The target is a bacterial cupin type-2 domain-containing protein.

Target sequence: MSVFNNLLTCQLQGVKGTEVVVSHVTVPPNTTLPKHWHPGEEFAYILDGSLVLCQENEPEMVFKKGDACVVPWKKIHTVMTRDENVTILVFRVHEQGQPERVLVE

Starting binder sequence: QNNMSVDDLFKEMEKLMKKMSPKQRKNAQQLYNTVKESVDYYKELYKNDPKKAEQKGKIIAKIAIGVMLMQLGPEKGLKLFMKLLKSSQ

A model of the two together, with the target as the first chain:
Amino acid sequence: MSVFNNLLTCQLQGVKGTEVVVSHVTVPPNTTLPKHWHPGEEFAYILDGSLVLCQENEPEMVFKKGDACVVPWKKIHTVMTRDENVTILVFRVHEQGQPERVLVE
Amino acid sequence: QNNMSVDDLFKEMEKLMKKMSPKQRKNAQQLYNTVKESVDYYKELYKNDPKKAEQKGKIIAKIAIGVMLMQLGPEKGLKLFMKLLKSSQ
């Protein structure tokens, strides 16, 4: 079962309406998350395990413990796991009043 | 308060990338390119509010720097992120 634990939401005083959301995310093995996009950039640091990032019109990319990646805003993507789980520290730039993510079928 | 310009922050990213292994640098280059694209987008999106464009560019560049520092040493990256988050509250 994937777990999305919100650690912190920081309101940015110098940029009204913009916040940074920090999350600790765990995805079990052999899992494909729903395809989606964000109205904001999403940075990730792999704490443990590995994931496969699938971005629209891009080749698959594998990220492992100690790797960093970023998904540009509005880029349609998903995350998959293979034989091992992944634990991720996620930093997402978010505009207040916008959805956290928009699912794509 | 950080007085570094967005351009100064990109130069900082370049300095960090020089300290990286080839694999780390490949990851960091993607961070750098994405931040640059976002900065250009913010300039157009907020062309009537250049202060907001500048501040949003600084924030994403600072996050990228923090993540790059985590690649070089997770303790340093975490310290920078905590400092950024505290100054934003």
């Amino acid at each position: 079962m994937s777990v999305f634990n919100n650690l912190l939401t920081c309101q940015l005083q110098g940029v009204k309406g913009t916040e940074v959301v920090v999350s600790h995310v765990t995805v079990p093995p052999n899992t494909t998350l729903p395809k989606h996009w964000h109205p904001g950039e999403e940075f990730a640091y792999i704490l443990d395990g590995s994931l496969v990032l699938c971005q629209e019109n891009e080749p698959e990319m594998v990220f492992k413990k100690g790797d960093a990646c970023v998904v540009p805003w509005k880029k349609i993507h998903t995350v998959m796991t293979r034989d091992e789980n992944v634990t991720i520290l996620v930093f997402r730039v978010h505009e207040q009043g916008q959805p956290e993510r928009v699912l794509v079928e | 308060q950080n007085n570094m310009s967005v351009d100064d922050l990109f130069k900082e990213m370049e300095k960090l990338m020089k300290k990286m292994s080839p694999k780390q640098r490949k990851n960091a280059q993607q961070l750098y390119n994405t931040v640059k694209e976002s900065v250009d987008y913010y300039k157009e999106l907020y062309k009537n509010d250049p202060k907001k464009a500048e501040q949003k560019g600084k924030i994403i560049a600072k996050i990228a720097i923090g993540v790059m520092l985590m690649q070089l040493g997770p303790e340093k990256g975490l310290k920078l992120f905590m400092k950024l988050l505290k100054s934003s509250q």

Every structure and binding effect described here was predicted by computation, and none was measured.

The first candidate changed the binder's Gln30 to Phe, Thr34 to Leu and Ala64 to Leu. Against the template (the best design so far, here the starting binder), it lost heavily on predicted affinity. Gln30 had rested against the target's Met61, Thr34 against its Val70 and Pro72, and Ala64 against its Phe43. The variant could not be placed reliably. All three side chains grew, so crowding was plausible.

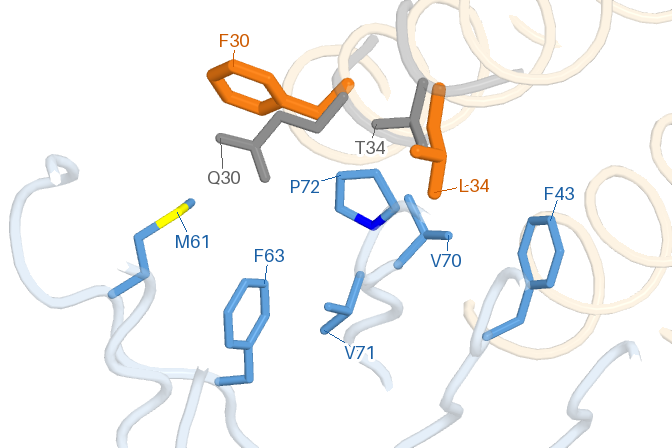
Gln30 to Phe and Thr34 to Leu, overlaid on the template's pose near target Met61, Val70 and Pro72, with old side chains gray, new ones orange and target residues blue. These views use one predicted model apiece and draw its polar contacts as dashes; the text goes by what most predictions agree on, which may be fewer bonds.

Applied to the binder's third helix, Ile60 to Ala was predicted to be neutral for binding. Isoleucine had leaned on the target's Glu41, whereas alanine only grazed Glu41 and Phe43. Elsewhere, binder Asn27 gained a hydrogen bond to the backbone of target Ala68, and binder Lys23 lost its salt bridge to target Asp67. Bulk at position 60 seemed dispensable, but the template stayed.

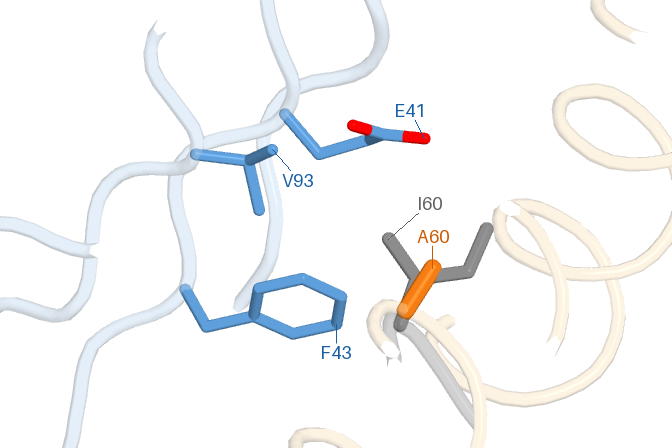
Ile60 to Ala, beside target Glu41, Phe43 and Val93.

The candidate with Ile60 to Val and Ile63 to Arg was expected to bind far less tightly than the template. Ile63 had sat among the target's Val20, Phe43 and Phe91, and no dependable pose emerged for the variant. Since position 60 had tolerated even alanine, the likelier cause was a charge forced into this hydrophobic patch.

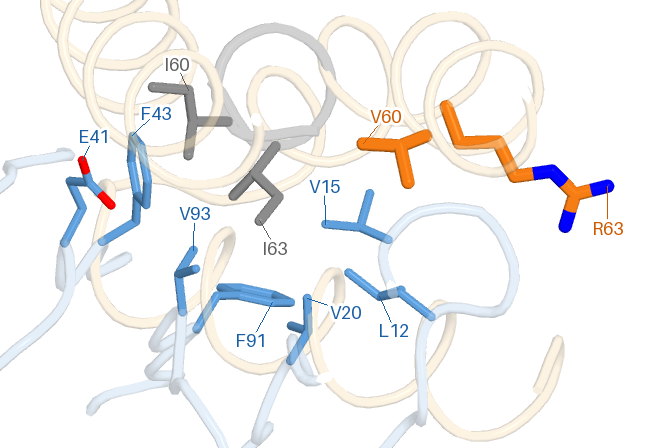
Ile60 to Val and Ile63 to Arg, overlaid on the template's pose near target Val20, Glu41, Phe43 and Phe91.

With Ala64 to Trp alone, predicted affinity was much lower than the template's. The alanine methyl group had touched the target's Phe43, and with tryptophan the binding geometry became uncertain. Where a helix lies this close to an aromatic ring, there is probably no room for an indole.

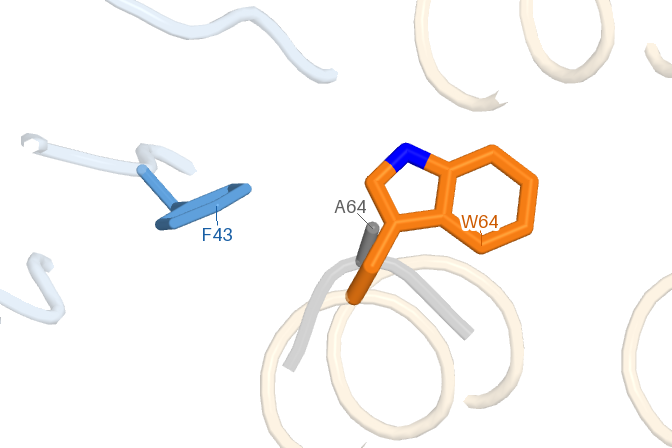
Ala64 to Trp, beside target Phe43.

Changing Asn27 to Gly, Leu31 to Met and Tyr42 to Ser in the second helix looked like a step backward in the predictions. Methionine kept leucine's contacts with the target's Phe43, Ala68, Cys69 and Val70. Glycine gave up a faint touch on target Phe63, Asp67 and Ala68, and serine lost tyrosine's hydrogen bond to target Glu41. Those losses, or glycine's tendency to loosen helices, may have been responsible.

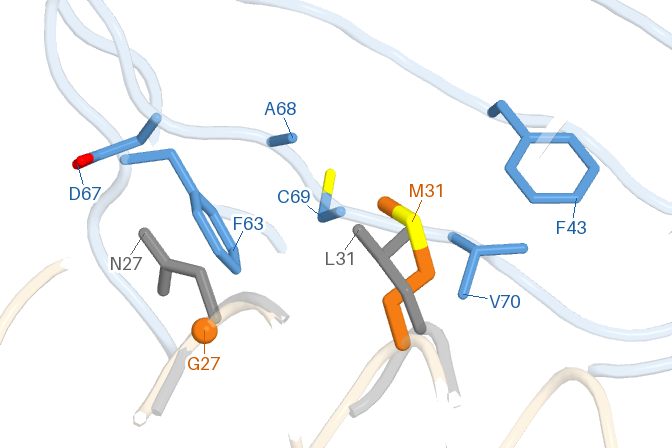
Asn27 to Gly and Leu31 to Met, near target Phe43, Asp67, Ala68 and Val70.

Against the template, the candidate with Val35 to Trp and Tyr42 to Lys lost badly on computed affinity. Val35 had met the target's Phe43, and Tyr42 had hydrogen-bonded to its Glu41. No trustworthy complex was obtained. Lysine could in principle pair with glutamate, so suspicion fell on the large ring beside Phe43, although it was never tested alone.

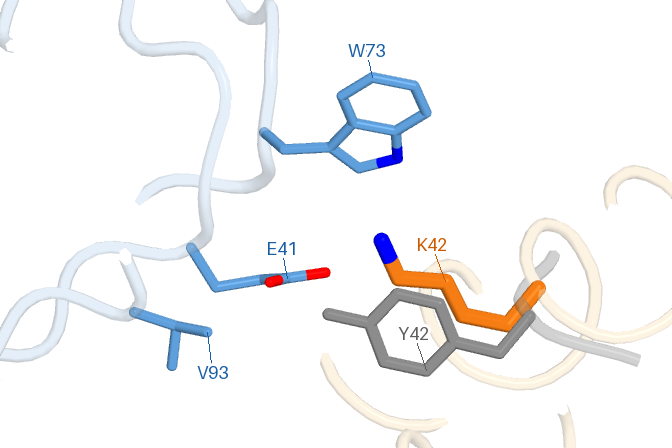
Tyr42 to Lys, near target Glu41 and Trp73.

Together, Val67 to Gln, Gln71 to Ser and Phe81 to Trp were predicted to be highly detrimental. Val67 had contacted the target's Ala68 and Phe91, Gln71 its Ala68, and Phe81 its Phe91. The variant had no well-defined position. A polar amide on a greasy surface, a shortened reach and a larger ring could each have contributed.

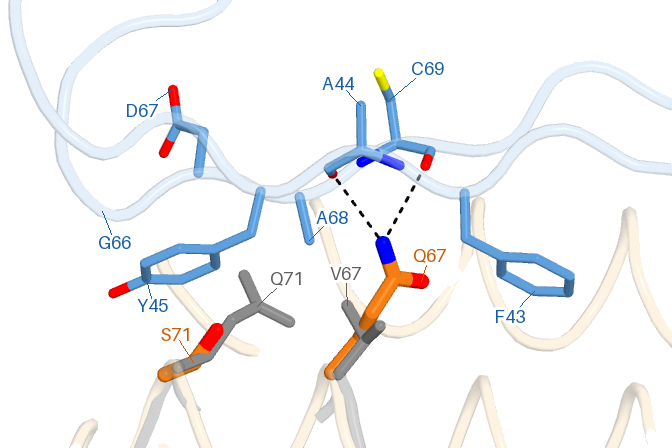
Val67 to Gln and Gln71 to Ser, near target Phe43, Tyr45, Asp67 and Ala68.

The candidate carrying Lys56 to Ala, Ala64 to Ser and Leu85 to Phe was expected to bind much more weakly than the template. Lys56 had lain along the target's Val15 and formed a salt bridge with its Glu95, Ala64 had faced its Phe43, and Leu85 had covered its Cys10 and Val20. Alanine could not preserve that salt bridge, but without a credible pose the causes could not be separated.

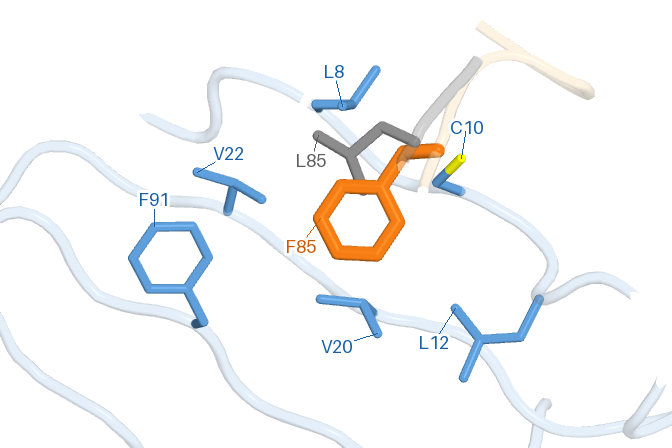
Leu85 to Phe, near target Cys10, Leu12 and Val20.

After the single replacement Met70 to Arg, modelled affinity was far below the template's. Met70, in the third helix, had nestled against the target's Tyr45 and made a backbone hydrogen bond with it. The arginine variant found no convincing placement, perhaps because a charged group is costly to shield from water here.

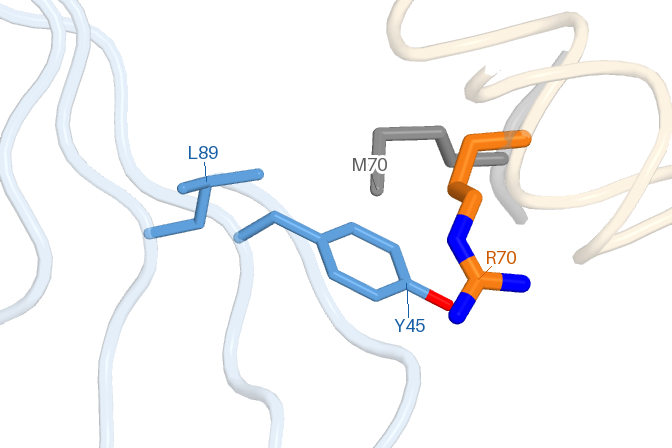
Met70 to Arg, near target Tyr45 and Leu89.

Tyr41 to Val, in the second helix, looked like a wash for predicted binding. Valine still reached the target's Trp73, as tyrosine had, and binder Leu45 joined it there. An aromatic ring was apparently unnecessary for this contact. The template was retained.

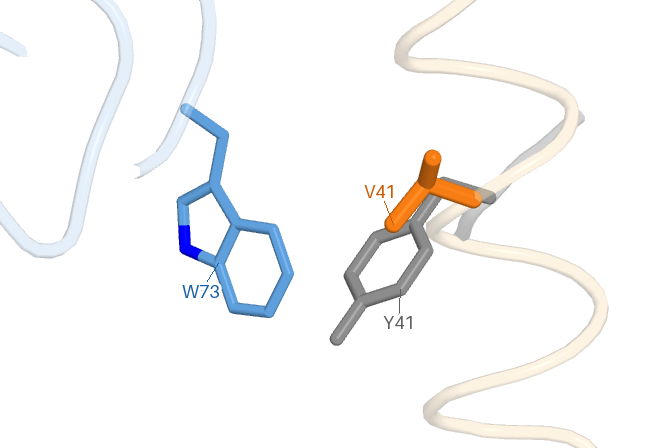
Tyr41 to Val, beside target Trp73.

Compared with the template, the Ile60 to Leu candidate lost on predicted affinity. Leucine kept the contact with the target's Glu41 and added its Phe43 and Val93. However, binder Ile63 lost target Val20, and binder Gln55 lost target Val15. A local gain may have been paid for by a poorer fit along the rest of the helix.

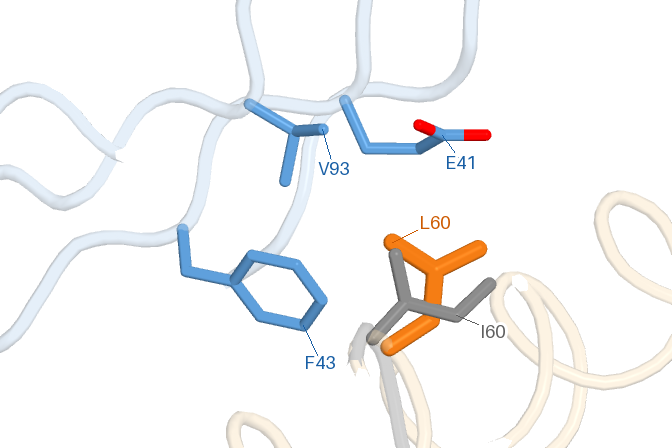
Ile60 to Leu, beside target Glu41, Phe43 and Val93.

Applied together, Lys23 to Ala, Ile60 to Phe and Met70 to Leu were predicted to harm binding severely. The variant could not be positioned with any certainty. It removed the charge that had paired with the target's Asp67, put a ring where isoleucine had met target Glu41, and introduced branching where methionine had met target Tyr45. Any of these might have mattered.

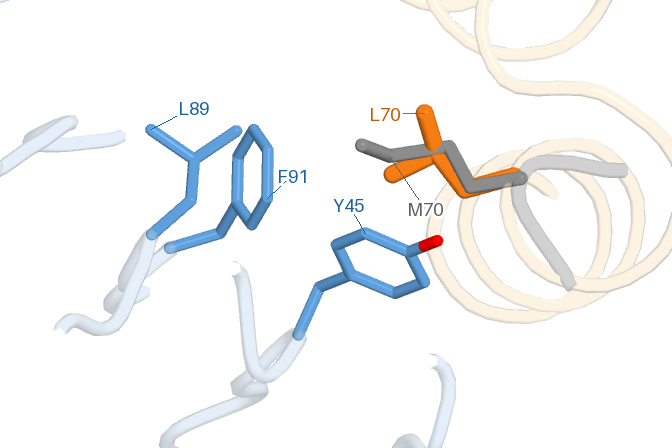
Met70 to Leu, near target Tyr45, Leu89 and Phe91.

The candidate with Val67 to Ile and Gln71 to Ile was expected to hold the target far less tightly than the template did. Both original residues had touched the target's Ala68, and the new arrangement remained unresolved. Even one extra carbon at position 67 may have been too much, or position 71 may have needed its amide.

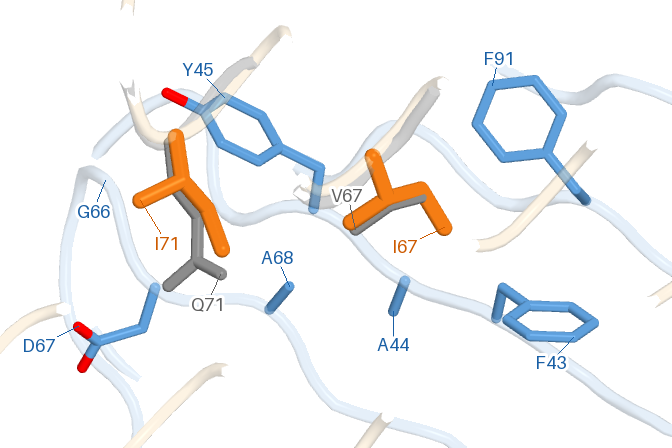
Val67 to Ile and Gln71 to Ile, near target Phe43, Asp67, Ala68 and Phe91.

With Thr34 to Asp, Tyr42 to Ala and Lys56 to Leu, computed affinity was much lower than the template's, and the pose was unreliable. Aspartate brought charge to a position facing the target's nonpolar Val70 and Pro72, while the other replacements removed the polar partners of target Glu41 and Glu95. The binder also became more negative, which probably suited this partly acidic surface poorly.

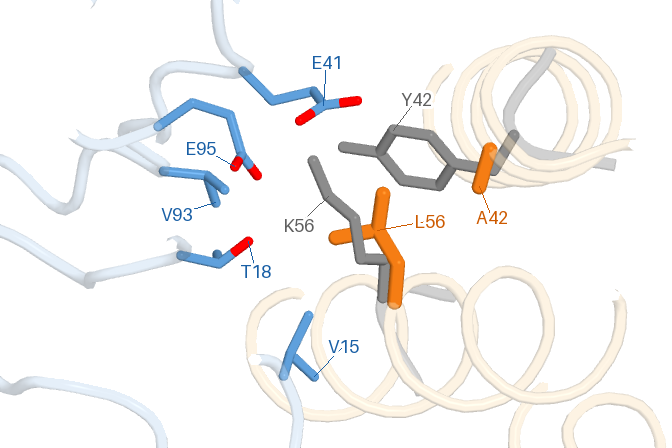
Tyr42 to Ala and Lys56 to Leu, overlaid on the template's pose near target Val15, Glu41 and Glu95.

Leu31 to Ile, in the second helix, looked like an improvement in predicted binding. Isoleucine kept the target's Ala68, Cys69 and Val70 but let go of its Phe43, which binder Val67 now reached. Binder Lys52 gained a salt bridge to target Glu95, and binder Gln55 met target Gly14. Moving the branch nearer the backbone may have let the helices settle more favorably. This candidate became the template.

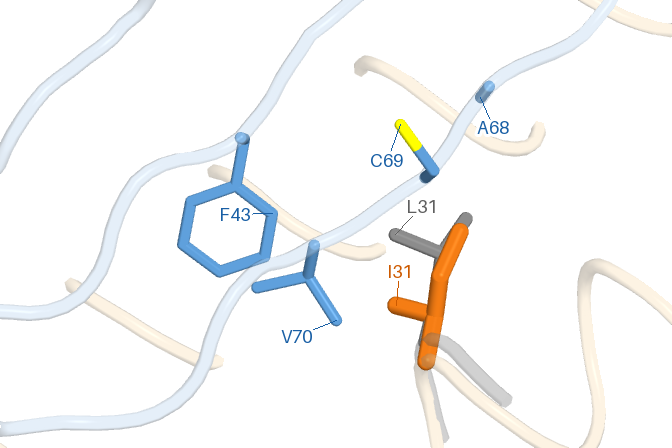
Leu31 to Ile, beside target Phe43, Ala68, Cys69 and Val70.

Against the Ile31 template, the candidate with Met70 to Ile and Leu85 to Trp lost by a wide margin on predicted affinity. Ile70 still touched the target's Tyr45, though the backbone hydrogen bond was gone. Trp85, in the fourth helix, covered target Cys10 and Val20 and also reached Leu12. These modest contact changes did not explain so large a drop.

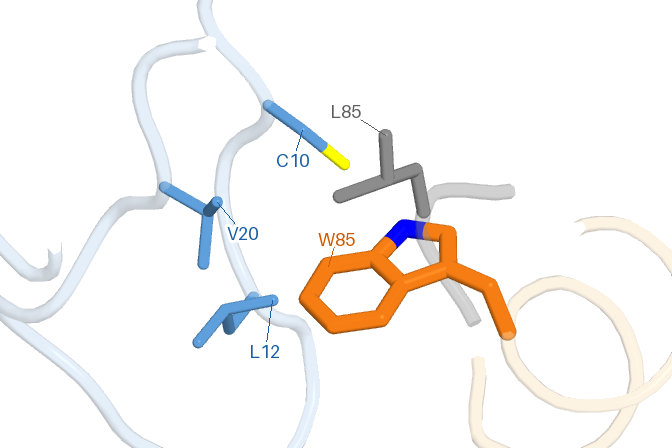
Leu85 to Trp near target Cys10, Leu12 and Val20, with the old binder overlaid on the new pose.

Applied to the same template, Gln71 to Arg was predicted to be detrimental. Glutamine had lain against the target's Asp67 and Ala68 and hydrogen-bonded to the Ala68 backbone. Arginine made no salt bridge with Asp67 and merely brushed target Tyr45, while binder Val67 lost target Ala68. A well-placed neutral amide seemed worth more than a charge near an acid.

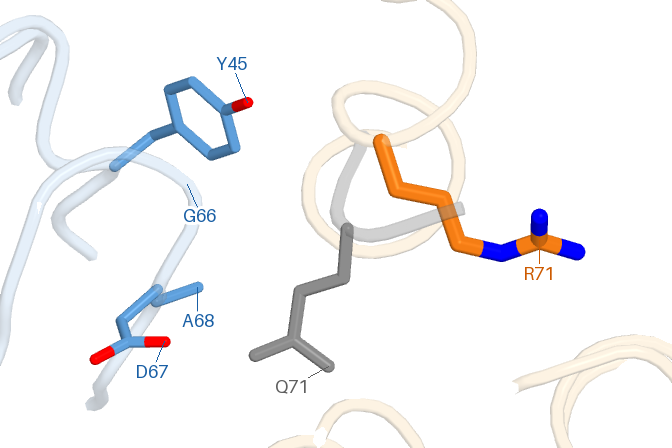
Gln71 to Arg, near target Tyr45, Asp67 and Ala68.

The candidate combining Ser38 to Arg with Ile60 to Leu was expected to bind more tightly than the template. Serine's hydrogen bond to the target's Glu41 gave way to a salt bridge, and arginine also reached target Trp73, while binder Tyr42 lost its bond to Glu41. Leu60 added target Val93 to its contacts with Glu41 and Phe43. Leucine alone had fared worse earlier, which pointed toward arginine, but that test had lacked Ile31, so the credit remained uncertain. Both replacements entered the template.

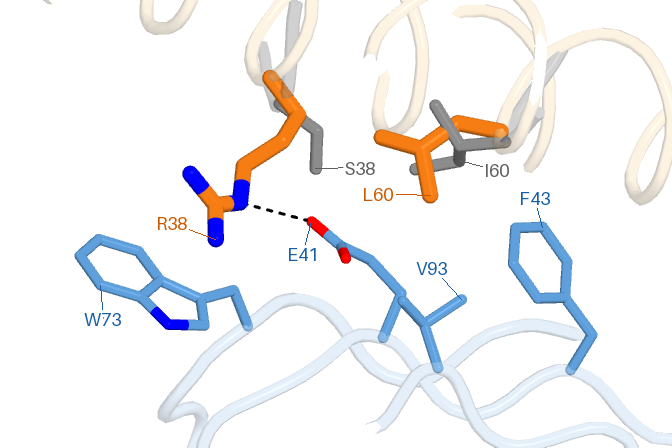
Ser38 to Arg and Ile60 to Leu, near target Glu41, Phe43, Trp73 and Val93.

With Lys23 to His, Ile59 to Trp and Leu85 to Ile, predicted affinity was higher than the template's. Histidine traded lysine's salt bridge to the target's Asp67 for a hydrogen bond and close contact, and lost a bond to the target's Val62 backbone. Trp59 kept target Leu12 and Val15, released Thr18, and hydrogen-bonded to the Gln13 backbone. An indole, with its broad face and NH donor, plausibly suited this loop. Ile85 touched target Val20 as well as Cys10. The contributions could not be separated, and all three were kept.

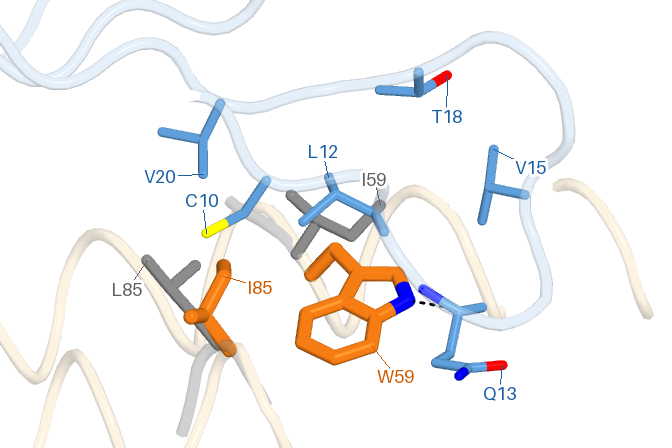
Ile59 to Trp and Leu85 to Ile, near target Cys10, Leu12, Gln13, Val15 and Val20.

That candidate was the best overall, carrying His23, Ile31, Arg38, Trp59, Leu60 and Ile85. It was predicted to bind far better than the starting design, with a confidently modelled interface.

Final binder sequence: QNNMSVDDLFKEMEKLMKKMSPHQRKNAQQIYNTVKERVDYYKELYKNDPKKAEQKGKWLAKIAIGVMLMQLGPEKGLKLFMKLIKSSQ

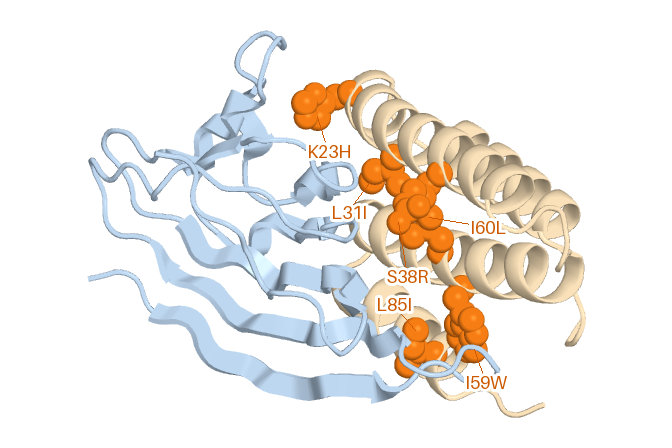
The final complex, with the target pale blue, the binder pale orange and the side chains that differ from the start as orange spheres.

The predictions favored a closely fitted hydrophobic center over the target's Phe43, Val20 and Phe91. In the final binder, Ile31, Val35, Leu60, Ile63, Ala64 and Val67 surrounded Phe43, while Met70, Phe81 and Ile85 extended the cover toward target Tyr45, Val22 and Cys10. Binder position 64 appeared to need a small side chain, and position 31 did better with isoleucine than leucine. Positions 41 and 60 tolerated smaller residues.

Around that center, the favored design supplied specific partners: Arg38 for target Glu41, Lys56 for target Glu95, His23 and Asn27 for target Asp67, Gln71 for the target's Ala68 backbone, and Trp59 for the target loop around Gln13. The clearest things to avoid in the binder were tryptophan at position 64 and arginine at 70 or 71. Combined replacements also argued, less directly, against charged or polar groups at 63 and 67 and large rings at 35 and 85.